# Changing a minibinder against a VbhA antitoxin domain protein

The target was a bacterial antitoxin VbhA domain-containing protein.

Target sequence: MSKDTKTPAPITDDERRKRQKAVDFARASVGLEGFKLSPECDALAVRYVNGEIEISEVIEGINEQAQRLPR

Starting binder sequence: SDEYARAIATEVKTKDGNTFYIIEFIKDEDKAAFLVLTKDGTFVRVPSASNEKILEQFRELVEKLKNMSDEEVIREVEEFAEEVRRLRRQ

However plausible they look, the structures and binding effects described here were computed, not measured.

## Variant 1: p.Gly41Pro + p.Phe43Ile

The p.Gly41Pro + p.Phe43Ile form was predicted to perform on a par with the starting design, which remained the running best. On the binder's fourth strand, Phe43 had rested against target Ala22 and Phe25, whereas isoleucine reached only Ala22. Pro41, like the glycine before it, merely grazed the target. Binder Ala33 gained contact with target Glu33, which may have offset the lost packing.

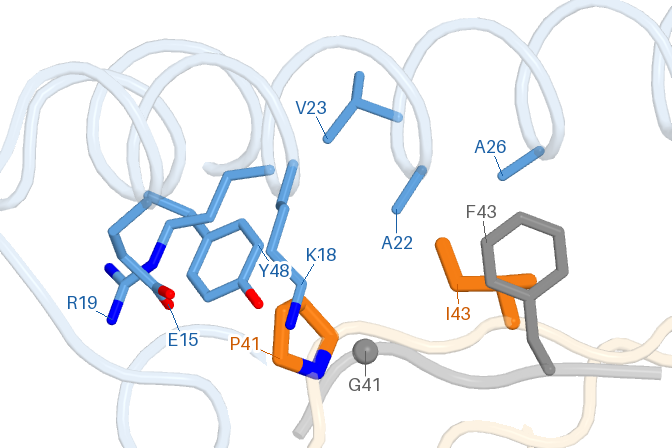
The p.Gly41Pro + p.Phe43Ile changes near target Glu15, Lys18, Ala22 and Tyr48, with old side chains gray, new ones orange and target residues blue. These views use one predicted model apiece and draw its polar contacts as dashes; a bond that most other predictions lack is treated as absent in the text.

## Variant 2: p.Phe43Pro

The computed binding outcome for p.Phe43Pro was a wash, and the change was not kept. Proline still lay against target Ala22 and Phe25, suggesting that an aromatic ring was dispensable in this background. Elsewhere, binder Arg45 lost its packing against target Ser29 and its salt bridge to Glu33, while binder Glu3 gained a backbone hydrogen bond with target Lys36.

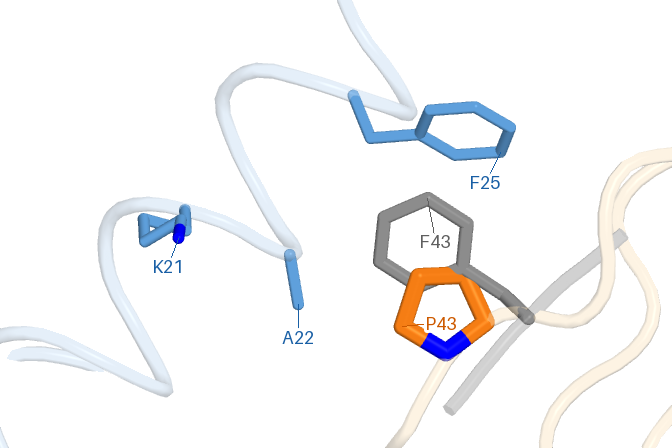
The p.Phe43Pro change beside target Lys21, Ala22 and Phe25.

## Variant 3: p.Arg45Ala + p.Ser48Gly

Together, p.Arg45Ala + p.Ser48Gly were expected to leave affinity about intact, so the running best stood. Shortening Arg45 on the fourth strand removed a salt bridge to target Glu33 and most of the contact with target Phe25 and Ser29. In the following binder loop, Gly48 retained only a backbone hydrogen bond to Glu33. The lost interactions may have been worth little, as often happens when polar groups can bond to water instead.

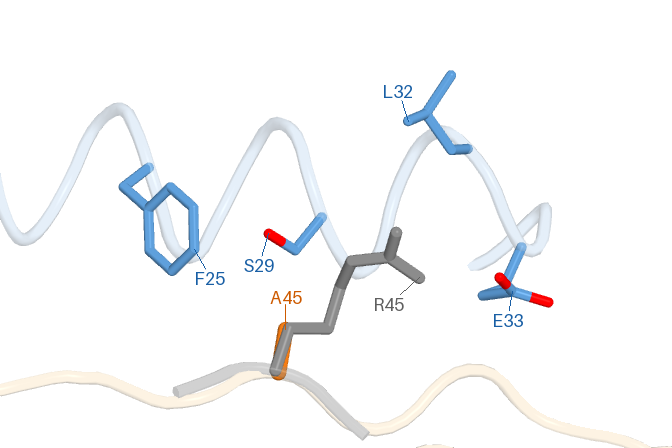
The p.Arg45Ala change beside target Phe25, Ser29, Leu32 and Glu33.

## Variant 4: p.Ser48Ala

With p.Ser48Ala, the binder was modelled to hold the target much as the running best did, and the change was set aside. Serine had hydrogen-bonded to target Glu33 through both backbone and side chain. Alanine kept only the packing, which suggested that those bonds added little.

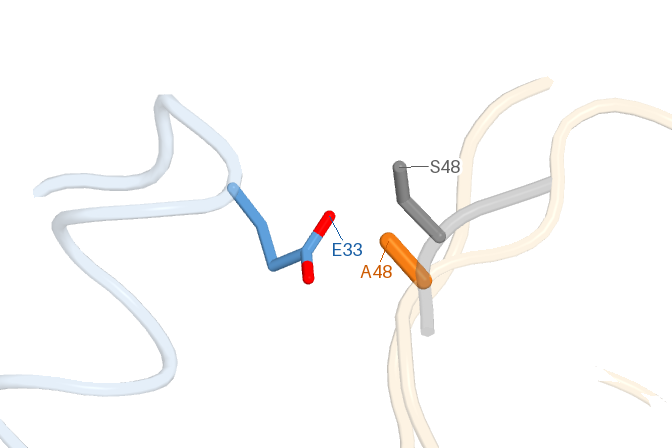
The p.Ser48Ala change next to target Glu33.

## Variant 5: p.Ala5Trp

The prediction was that p.Ala5Trp weakened binding, and it was dropped. In the binder's opening loop, Ala5 had nestled against target Phe35 and paired backbone to backbone with Lys36. Tryptophan touched target Lys36 and Leu37 and still bonded to the Lys36 backbone, but the original pairing disappeared. Binder Tyr4 also lost target Lys36, Leu37 and Pro39. The bulky ring probably displaced the loop, at a cost that a new hydrogen bond from binder Arg45 to target Ser29 did not repay.

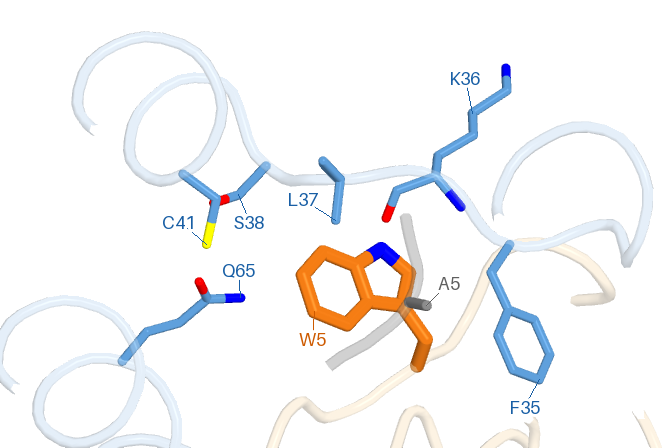
The p.Ala5Trp change among target Phe35, Lys36, Leu37 and Ser38.

## Variant 6: p.Ala7Trp + p.Lys27Trp

Predicted engagement of the target waned with p.Ala7Trp + p.Lys27Trp, and neither was kept. Ala7, on the binder's first strand, had brushed target Cys41, Ile62 and Ala66, while binder loop residue Lys27 had leaned on target Phe35. The variant could not be placed reliably on the target, so its contacts were unknown. Crowding by either large ring was possible.

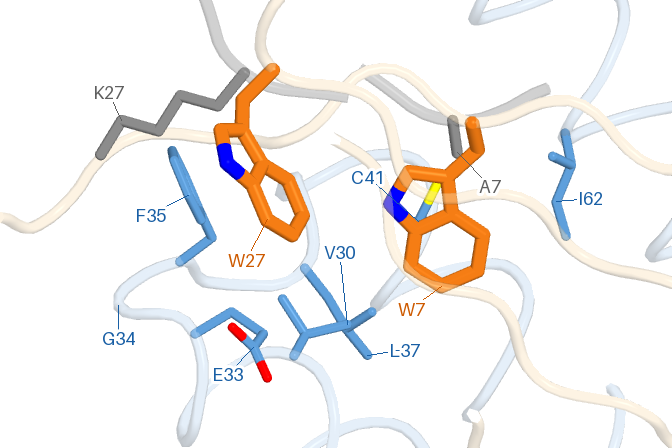
The p.Ala7Trp + p.Lys27Trp changes with target Val30, Phe35, Leu37, Cys41 and Ile62.

## Variant 7: p.Ala33Leu

Against the target, the p.Ala33Leu form was predicted to perform far better, and it became the running best. On the binder's third strand, alanine had scarcely reached target Glu33 and Phe35. Leucine settled against Ser29, Val30 and Glu33 of the target helix, probably filling vacant space and burying more nonpolar surface. Farther away, binder Glu3 gained a backbone hydrogen bond and a salt bridge with target Lys36.

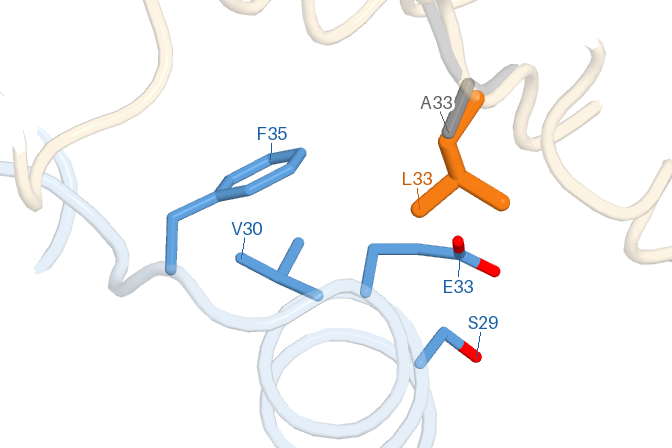
The p.Ala33Leu change facing target Ser29, Val30, Glu33 and Phe35.

## Variant 8: p.Thr42Glu + p.Phe80Ile

Relative to the running best, the computed outcome for p.Thr42Glu + p.Phe80Ile was a loss, and the pair was discarded. On the fourth strand, Glu42 gave up threonine's faint contact with target Lys18, and binder Ile23 separately lost target Ile62. Position 80, in the binder's second helix, had no lasting target contact in either form. Removing its ring may have disturbed the binder's own packing, but the two changes were not separated.

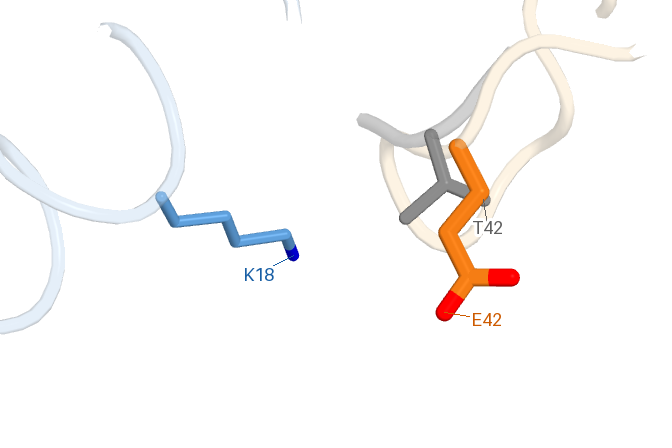
The p.Thr42Glu change near target Lys18.

## Variant 9: p.Leu33Ala + p.Ala81Ile

The pair p.Leu33Ala + p.Ala81Ile was expected to lower affinity sharply and was rejected. Back at alanine, binder position 33 touched target Glu33 and Phe35 but no longer Ser29 or Val30, and several other contacts shifted. Position 81, in the binder's second helix, made no steady target contact before or after. Given variant 7, losing leucine was the likely cause, although Ile81 could have contributed.

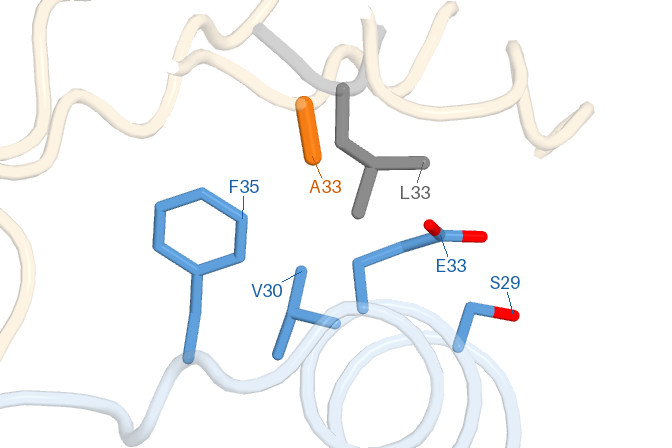
The p.Leu33Ala change facing target Ser29, Val30, Glu33 and Phe35.

## Variant 10: p.Ile26Thr + p.Thr42Glu

With p.Ile26Thr + p.Thr42Glu, the design was modelled to bind more tightly, and both changes joined Leu33 in the running best. Thr26, on the binder's second strand, picked up a glancing contact with target Phe35, while Glu42 skimmed target Lys18 as threonine had. Binder Ile8 gained target Ala66, and binder Ile23 lost target Ile62. These small shifts did not clearly explain the gain, and Glu42 had also appeared in a losing pair.

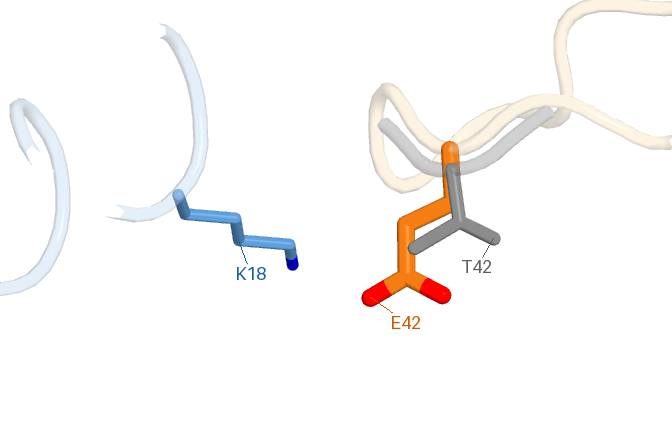
The p.Thr42Glu change alongside target Lys18.

## Variant 11: p.Asp2Ser + p.Ser48Ala

The prediction was that p.Asp2Ser + p.Ser48Ala strengthened binding, and both loop changes were carried forward. Binder position 2 had no stable target contact on either side of this comparison. Ala48 still packed against target Glu33, with a backbone hydrogen bond replacing serine's side-chain bond. Because p.Ser48Ala alone had been neutral earlier, the benefit could have come from Ser2, the combination or the altered background.

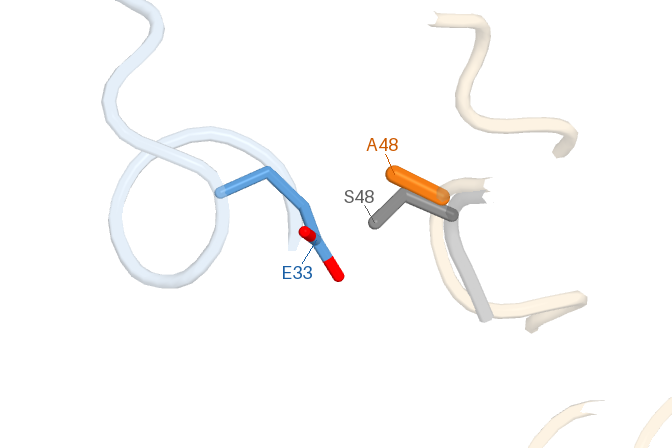
The p.Ser48Ala change alongside target Glu33.

## Variant 12: p.Lys31Arg + p.Phe43Pro

Modelled engagement fell steeply with p.Lys31Arg + p.Phe43Pro, leaving the running best in place. At binder loop position 31, arginine preserved lysine's hydrogen bond and salt bridge to target Glu33 but lost its packing against Phe35. Binder Phe43 by now also reached target Ala26, which proline missed, and binder Ala48 lost its backbone bond to Glu33. Proline had been tolerated in variant 2, so either arginine was costly or the ring had come to matter more, or both.

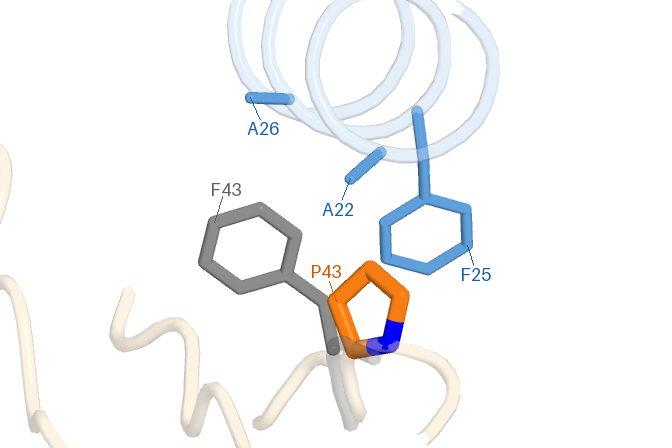
The p.Phe43Pro change beside target Ala22, Phe25 and Ala26.

## Variant 13: p.Tyr4Val + p.Arg6Val

The p.Tyr4Val + p.Arg6Val form was predicted to perform worse than the running best and was not retained. Binder Tyr4 had spanned target Lys36, Ser38 and Pro39, whereas valine reached only Ser38. On the first strand, Val6 exchanged arginine's hydrogen bond to the target Pro70 backbone for packing against Leu69. Binder Glu3 also lost its salt bridge to target Lys36. One or both positions probably needed a longer side chain.

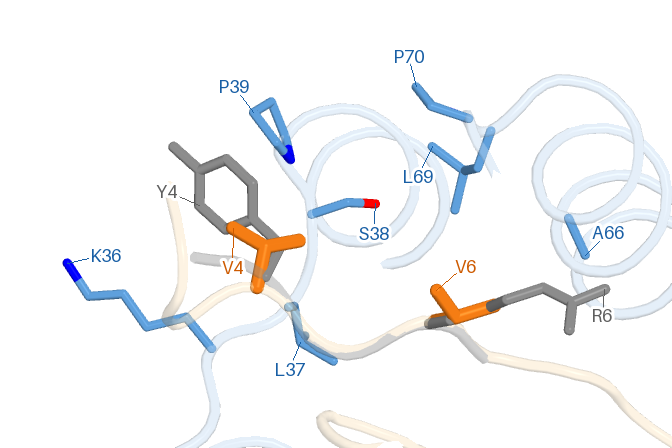
The p.Tyr4Val + p.Arg6Val changes with target Lys36, Ser38, Pro39, Leu69 and Pro70.

## Variant 14: p.Lys27Arg + p.Glu52Lys

The computed outcome for p.Lys27Arg + p.Glu52Lys was roughly a tie, so the running best stayed. Binder Arg27 kept the contact with target Phe35 and added a hydrogen bond to the Gly34 backbone. Position 52, in the binder's first helix, had no persistent target contact with either charge. The extra bond brought no evident net benefit.

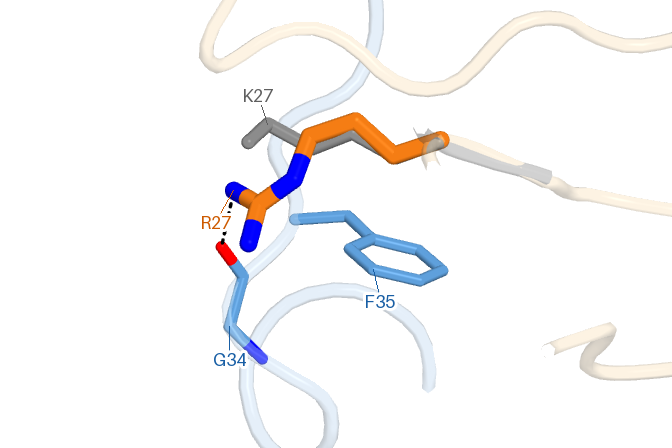
The p.Lys27Arg change next to target Gly34 and Phe35.

## Variant 15: p.Leu35Val + p.Phe43Met

Introducing p.Leu35Val + p.Phe43Met was expected to reduce affinity greatly, and neither was adopted. Binder Leu35, on the third strand, had pressed against target Ala26, but the shorter valine made no steady contact. Met43 kept target Ala22 and Phe25 yet also missed Ala26. Uncovering that patch from both sides was a plausible cause, though each change's share was unknown.

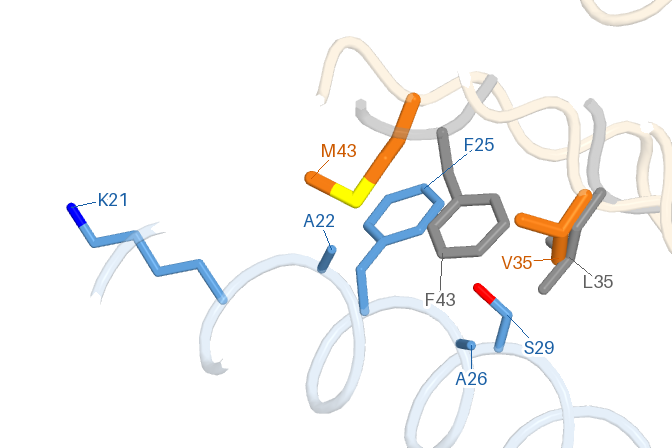
The p.Leu35Val + p.Phe43Met changes opposite target Ala22, Phe25, Ala26 and Ser29.

## Variant 16: p.Glu3Asp + p.Phe43Asp

With p.Glu3Asp + p.Phe43Asp, the design was modelled to bind far more loosely and was discarded. In the binder's opening loop, the shorter Asp3 lost the salt bridge to target Lys36. Asp43 let go of target Ala22 and Ala26 and only grazed Phe25, while binder Ala48 lost its backbone bond to target Glu33. A small charged group probably suited this nonpolar face poorly, although its effect was not isolated.

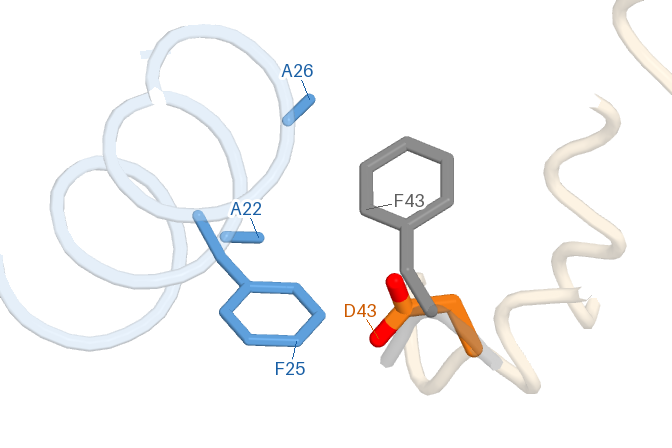
The p.Phe43Asp change beside target Ala22, Phe25 and Ala26.

## Variant 17: p.Tyr21Trp + p.Leu33Gln

The prediction was that p.Tyr21Trp + p.Leu33Gln left binding about unchanged, and the running best stood. On the binder's second strand, Trp21 covered target Ile55 and Ile59 as tyrosine had. Gln33 packed against target Val30, Glu33 and Phe35 and hydrogen-bonded to the Ser29 backbone. Binder Arg45 gained a salt bridge to target Glu33, while binder Ile23 lost target Ile59. Reach may therefore have mattered more at binder position 33 than strict hydrophobicity.

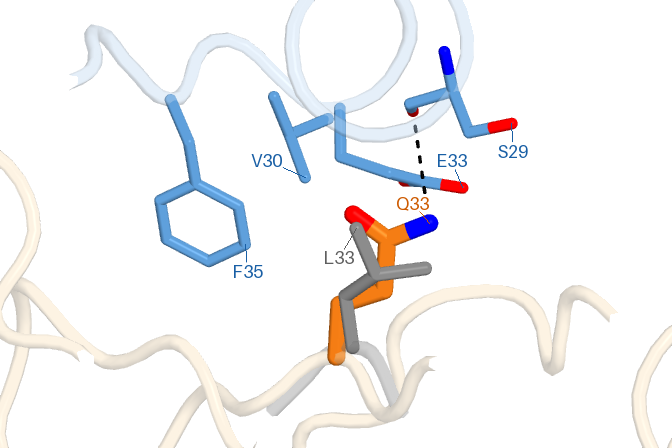
The p.Leu33Gln change facing target Ser29, Val30, Glu33 and Phe35.

## The resulting design

The best design overall was variant 11, carrying p.Asp2Ser + p.Ile26Thr + p.Ala33Leu + p.Thr42Glu + p.Ser48Ala. It was predicted to bind far better than the start.

Final binder sequence: SSEYARAIATEVKTKDGNTFYIIEFTKDEDKALFLVLTKDGEFVRVPAASNEKILEQFRELVEKLKNMSDEEVIREVEEFAEEVRRLRRQ

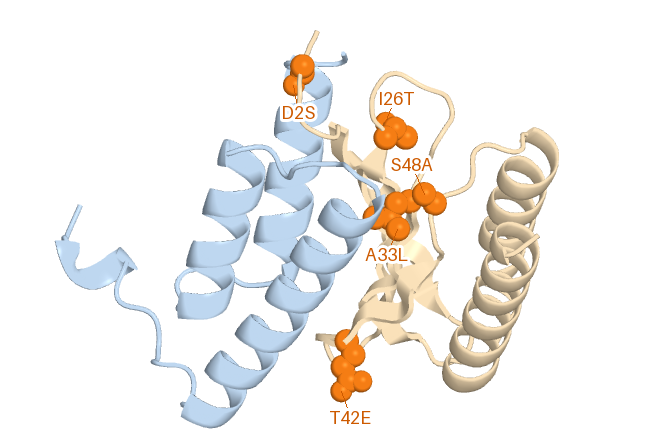
The whole final complex, with the target pale blue, the binder pale orange and side chains that differ from the start as orange spheres.

## What this target wanted from a binder

The predictions favored close coverage of the target helix from Ala22 to Glu33. The clearest preference was at binder position 33, for a side chain long enough to reach target Ser29 and Val30: leucine, or possibly glutamine. Binder Leu35 and Phe43 covered target Ala26 and were best retained in the later designs, although that evidence came from paired changes.

Along target Phe35 to Pro39, the predictions favored a small binder Ala5 that preserved backbone pairing, probably helped by the longer Glu3 and Tyr4. Binder Arg6 bonded to target Pro70, and binder Phe25, Lys27 and Lys31 surrounded target Phe35. Binder Ala9, Tyr21, Ile23 and Leu37 supplied nonpolar cover for the patch formed by target Ile55, Ile59 and Ile62. Polar side chains at binder positions 45 and 48 appeared dispensable.

On the binder, the predictions argued against tryptophan at position 5, or at 7 and 27 together, and against valines at both 4 and 6. They also disfavored alanine at 33 and combinations that shortened Leu35 or put aspartate at 43, leaving the target's nonpolar helix face less covered.